The target is a DUF1492 domain-containing protein from Oscillospiraceae.

Target sequence: MEQTDVKKYVIELLKSHNALEQERKMLLYEQEQLEKLSEDETIESMTFATGSGERVDSGDVSDKTVSIALNYRQRHQEQKAQALFEITSRIDWIEDTLRRLDFYIDGLAAHQASILRDYYFEGYTWRELQDLRGVTFKTLMKYRDEAVKALAAKYGALQKLGLLK

Its binding site is a helical surface with a mix of charged, polar and nonpolar side chains. The binder is an 81-residue minibinder that meets this surface with two helices.

Starting binder sequence: MSERERRREKLRKKRRIYLAYIGVAITGRAELEAERARVPGGSPEAREIDARIPMLEKMLAYSQKRLVLNLEAAAIDAAND

Every effect on binding described here is judged by computation from a predicted structure, so neither structures nor outcomes are measured. Each round alters the working design, meaning the best one so far, and is compared with it.

## Round 1: positions 35 and 54

Problem: What happens when the binder takes E to Q at position 35, in helix 1, and P to A at position 54, in helix 2?

Solution: Predicted affinity increases, and both changes enter the working design. The binder's E35 has no stable contact, whereas Q35 hydrogen bonds to target Q74. Position 54 makes no lasting contact either way, but alanine generally suits a helix better than proline. Either change, or both, could account for the gain.

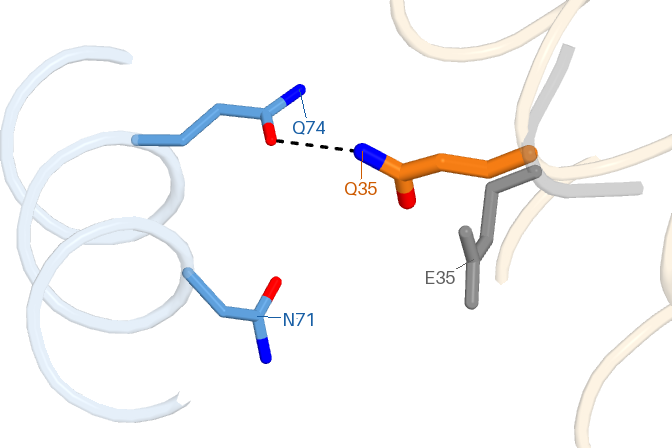
E to Q at binder position 35, with the old side chain in gray, the new one in orange, and target N71 and Q74 in blue. Here and below, any dashes link polar atoms that lie close in one sampled model; only those that persist from model to model count as bonds in the text.

## Round 2: positions 52 and 58

Problem: How does the design fare with R to K at position 52 and K to M at position 58, both in helix 2?

Solution: Predicted affinity decreases sharply, and the pair is dropped. Binder R52 forms a salt bridge with target E78 and lies against target R75 despite their like charges, while binder K58 only grazes target F85. The variant cannot be placed reliably on the target, so its contacts are unknown. Lysine may lack the reach of arginine, but neither change is tested alone.

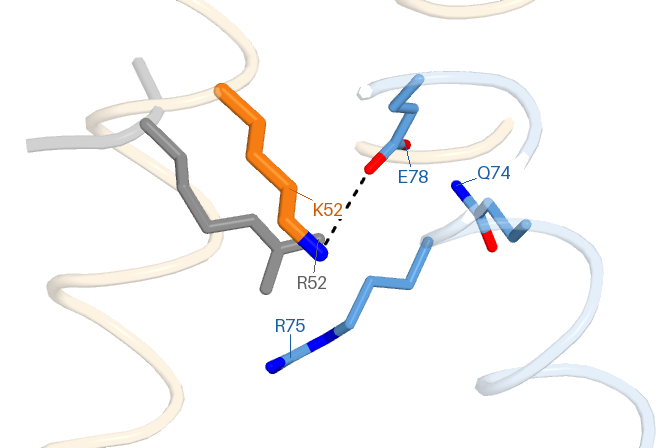
R to K at binder position 52, with target Q74, R75 and E78.

## Round 3: position 13

Problem: What does K to R at position 13, in helix 1, do?

Solution: Predicted affinity holds about steady, so lysine stays. Binder K13 just brushes target Q31, and the longer arginine hydrogen bonds to it. That bond may be worth little because water can satisfy the same groups.

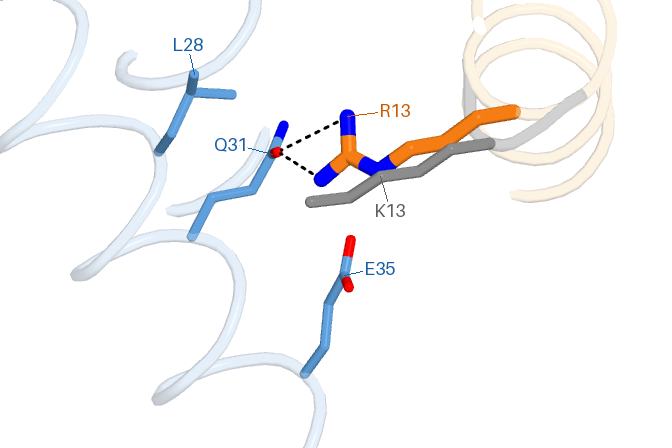
K to R at binder position 13, with target L28, Q31 and E35.

## Round 4: position 31

Problem: What follows from a charge reversal in helix 1, E to R at position 31?

Solution: There is little difference in predicted affinity, and the change is not kept. Arginine rests against target Q74, which the glutamate hardly reaches. This partner is uncharged, which may explain why either charge is tolerated.

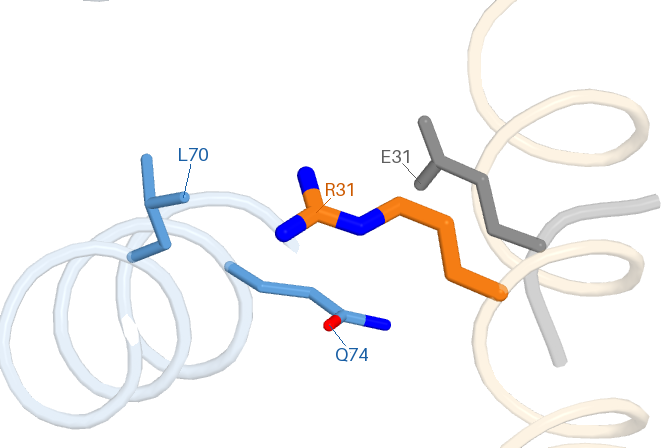
E to R at binder position 31, with target L70 and Q74.

## Round 5: position 18

Problem: What is the effect of Y to F at position 18, which removes a hydroxyl from helix 1?

Solution: The result is a large decrease in predicted affinity, so tyrosine remains. Binder Y18 hydrogen bonds to target D92. Phenylalanine cannot, and leans on target T88 instead. The new packing appears to be a poor substitute for a hydrogen bond to a charged carboxylate.

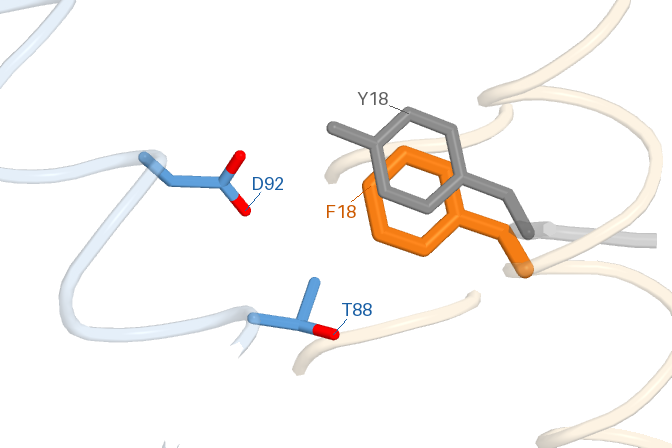
Y to F at binder position 18, with target T88 and D92.

## Round 6: positions 14 and 62

Problem: What comes of pairing K to E at position 14, in helix 1, with Y to R at position 62, in helix 2?

Solution: Predicted affinity decreases steeply, and neither change is kept. Binder K14 forms salt bridges with target D92 and E95, while binder Y62 lies against target F85 and S89 and hydrogen bonds to D92. No trustworthy arrangement emerges for the variant. Glutamate probably repels the two acids, and arginine gives up an aromatic ring, but their effects cannot be separated.

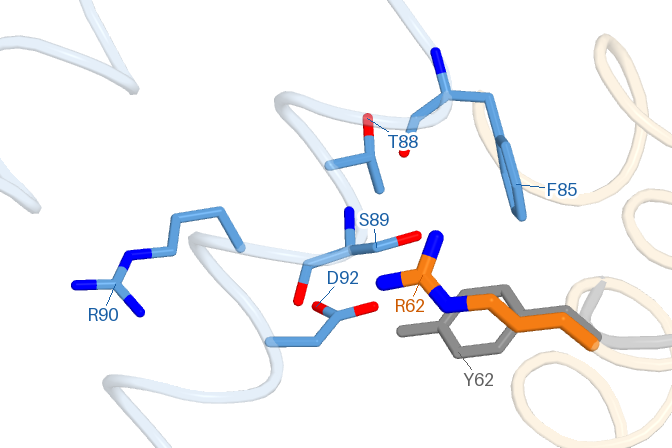
Y to R at binder position 62, overlaid on the earlier design's pose, with target F85, T88, S89, R90 and D92.

## Round 7: position 59

Problem: How does the design respond to M to P at position 59, in helix 2?

Solution: Predicted affinity decreases greatly, so methionine stays. Both side chains touch target F85, and the variant even adds a salt bridge from binder R16 to target E35 and packing between binder Y21 and target A81. These contacts do not explain the loss. Proline lacks a backbone amide hydrogen and may destabilize the helix.

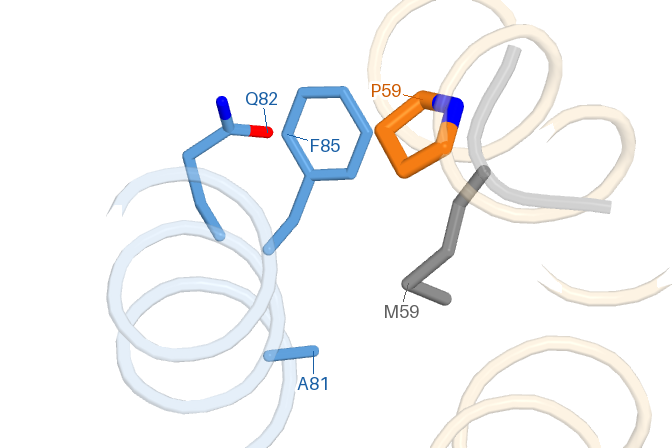
M to P at binder position 59, with target A81, Q82 and F85.

## Round 8: positions 31 and 66

Problem: What happens with E to P at position 31, in helix 1, plus R to Y at position 66, in helix 2?

Solution: A large decrease in predicted affinity rules out the pair. Binder R66 forms salt bridges with target D92 and D96. Tyrosine still rests on D92 and hydrogen bonds to D96, but offers no charge. Binder P31 sits more fully against target Q74 than glutamate does, and binder K58 gains packing with target F85. Lost charge pairing, a proline within a helix, or both could outweigh those additions.

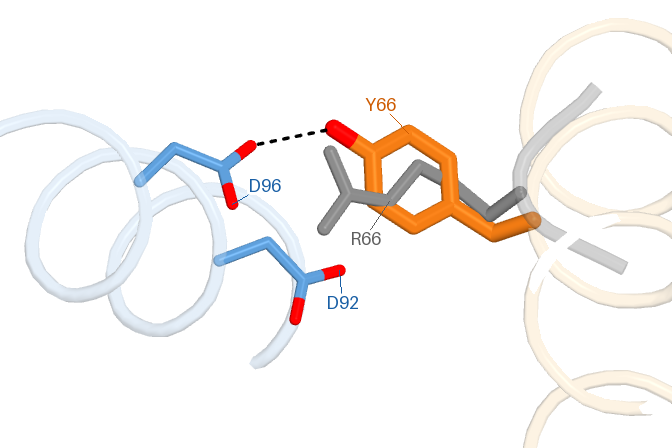
R to Y at binder position 66, with target D92 and D96.

## Round 9: position 62

Problem: What does removing a hydroxyl from helix 2, with Y to F at position 62, do?

Solution: Predicted affinity decreases markedly, and tyrosine is retained. Phenylalanine preserves the contacts with target F85 and S89 and also presses against T88 and D92, but loses the hydrogen bond to D92. As in round 5, this target aspartate seems to need a hydroxyl partner more than extra packing.

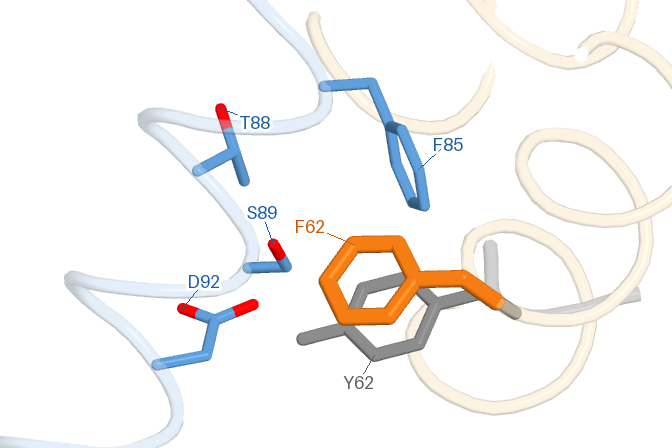
Y to F at binder position 62, with target F85, T88, S89 and D92.

## Round 10: position 21

Problem: What does the same swap do in helix 1, as Y to F at position 21?

Solution: Predicted affinity increases, and F21 joins the working design. Both rings nestle against target L84, F85 and T88, but phenylalanine gives up hydrogen bonds to T88 and the L84 backbone. In this largely nonpolar patch, those bonds may not repay the cost of stripping water from a hydroxyl. Elsewhere, binder E31 settles against target Q74, and binder K10 is no longer near the like-charged target R24, a pairing introduced in round 1.

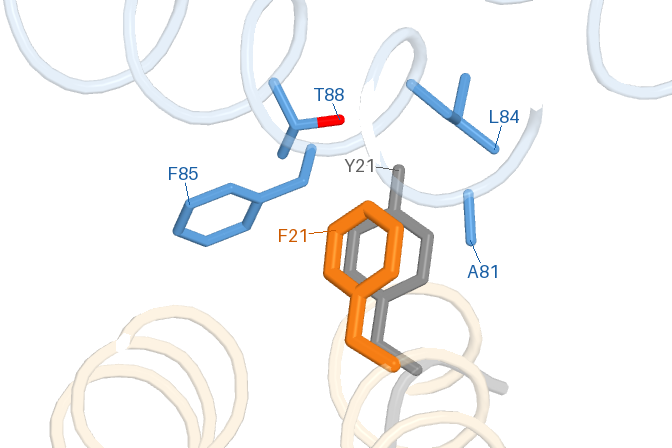
Y to F at binder position 21, with target A81, L84, F85 and T88.

## Round 11: position 17

Problem: How does a larger side chain in helix 1, I to F at position 17, fare?

Solution: Predicted affinity is essentially unchanged, so isoleucine stays. Binder I17 touches target E35, and the ring extends this contact to target Q31 and L84. Binder V24 also meets target A81. Covering a mostly polar spot with more nonpolar surface may bring little reward.

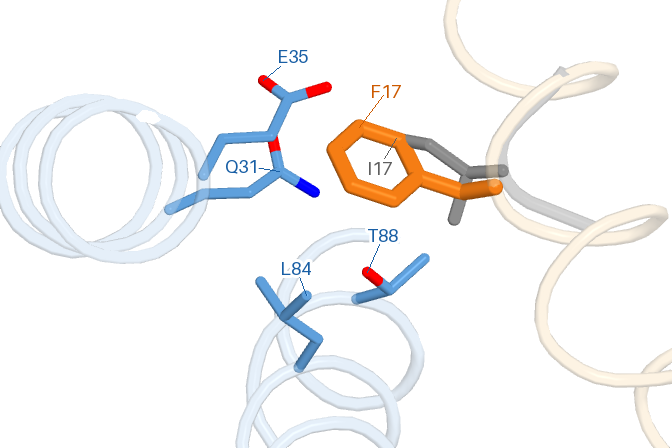
I to F at binder position 17, with target Q31, E35, L84 and T88.

## Round 12: positions 21 and 66

Problem: What results from F to Y at position 21, in helix 1, together with R to T at position 66, in helix 2?

Solution: Predicted affinity decreases sharply, and both changes are discarded. Binder Y21 regains its hydrogen bonds, but the short, neutral T66 has no stable contact, forfeiting the salt bridges to target D92 and D96. Binder K14 also loses its bridge to target E95, while binder Y18 and V24 gain packing with target T88 and A81, respectively. The drop exceeds what undoing round 10 would suggest, so losing R66 probably contributes.

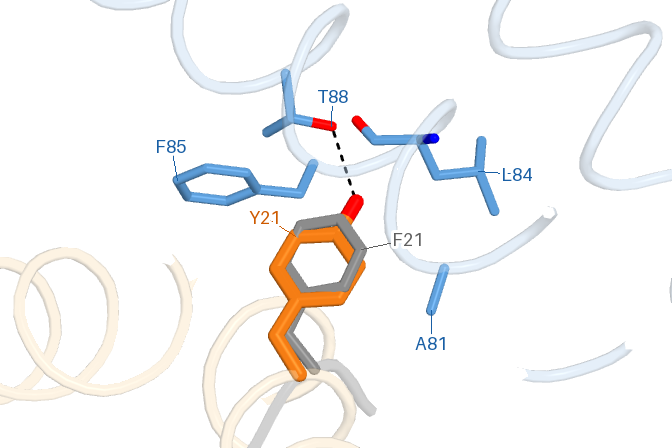
F to Y at binder position 21, with target A81, L84, F85 and T88.

## Round 13: position 48

Problem: What follows from a charge reversal in helix 2, E to R at position 48?

Solution: Predicted affinity hardly moves, and glutamate stays. The salt bridge from binder E48 to target R75 disappears, and arginine finds no regular partner. That bridge may matter little, or a new one between binder R16 and target E35 may compensate.

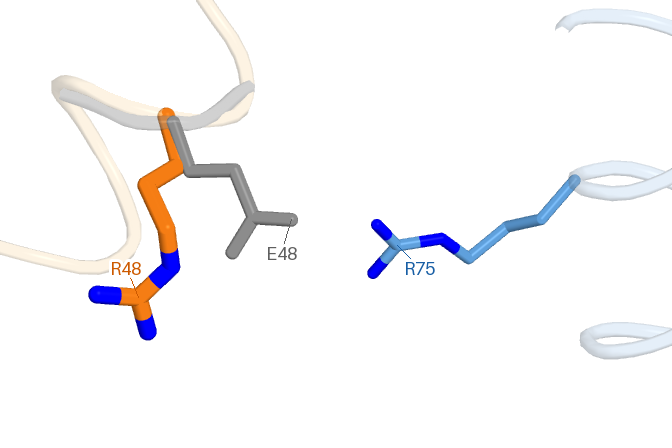
E to R at binder position 48, with target R75.

## Round 14: position 14

Problem: What is the effect of K to R at position 14, in helix 1?

Solution: The variant has about the same predicted affinity and is not adopted. Both side chains form salt bridges with target D92 and E95, suggesting that either positive group serves. Binder K10 also comes near target R24 again.

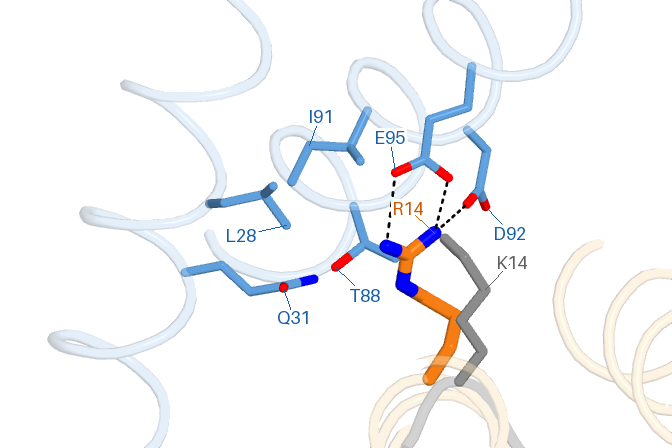
K to R at binder position 14, with target residues including T88, I91, D92 and E95.

## Round 15: position 13

Problem: How does an aromatic ring in helix 1, K to Y at position 13, fare?

Solution: Predicted affinity stays roughly level, so lysine remains. Tyrosine packs against and hydrogen bonds to target Q31 and E35, which lysine only skims. Together with round 3, this suggests that extra contacts here add little.

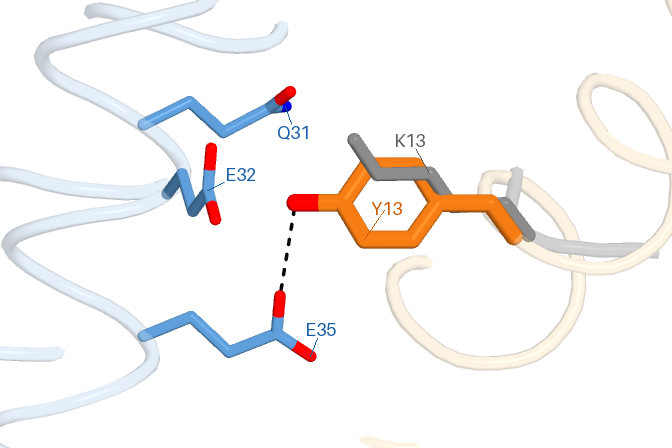
K to Y at binder position 13, with target Q31, E32 and E35.

## What the target wants

The best design overall is the one from round 10, with far higher predicted affinity than the start and a confidently modelled interface. It carries E to Q at position 35, P to A at position 54 and Y to F at position 21.

Final binder sequence: MSERERRREKLRKKRRIYLAFIGVAITGRAELEAQRARVPGGSPEAREIDARIAMLEKMLAYSQKRLVLNLEAAAIDAAND

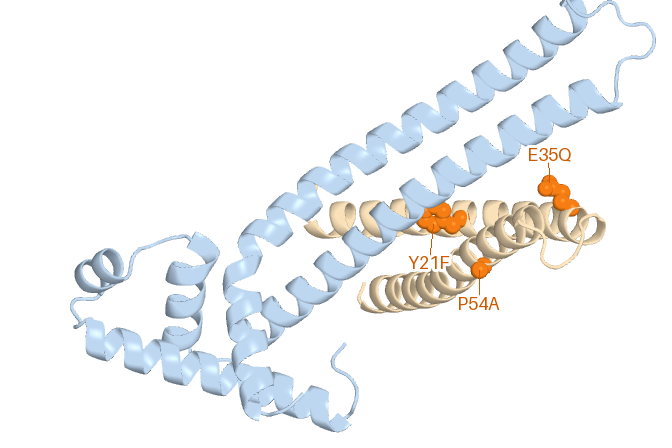
The whole final complex, with the target in pale blue, the binder in pale orange and the side chains that differ from the start as orange spheres.

The predictions favor a binder that surrounds target D92, E95 and D96 with hydrogen bond donors and positive charge: tyrosines at positions 18 and 62, lysine or arginine at 14, and probably arginine at 66. Against the nonpolar patch of target A81, L84 and F85, they favor phenylalanine at 21 and a helix-friendly side chain such as methionine at 59. Binder Q35 and A54 are supported only as a pair, as is retaining R52 and K58.

Binder positions 13, 17, 31 and 48 accept some substitutions without predicted benefit. The predictions argue against putting proline in the helices, removing either hydroxyl that reaches target D92, or giving up positive charge beside the acidic patch.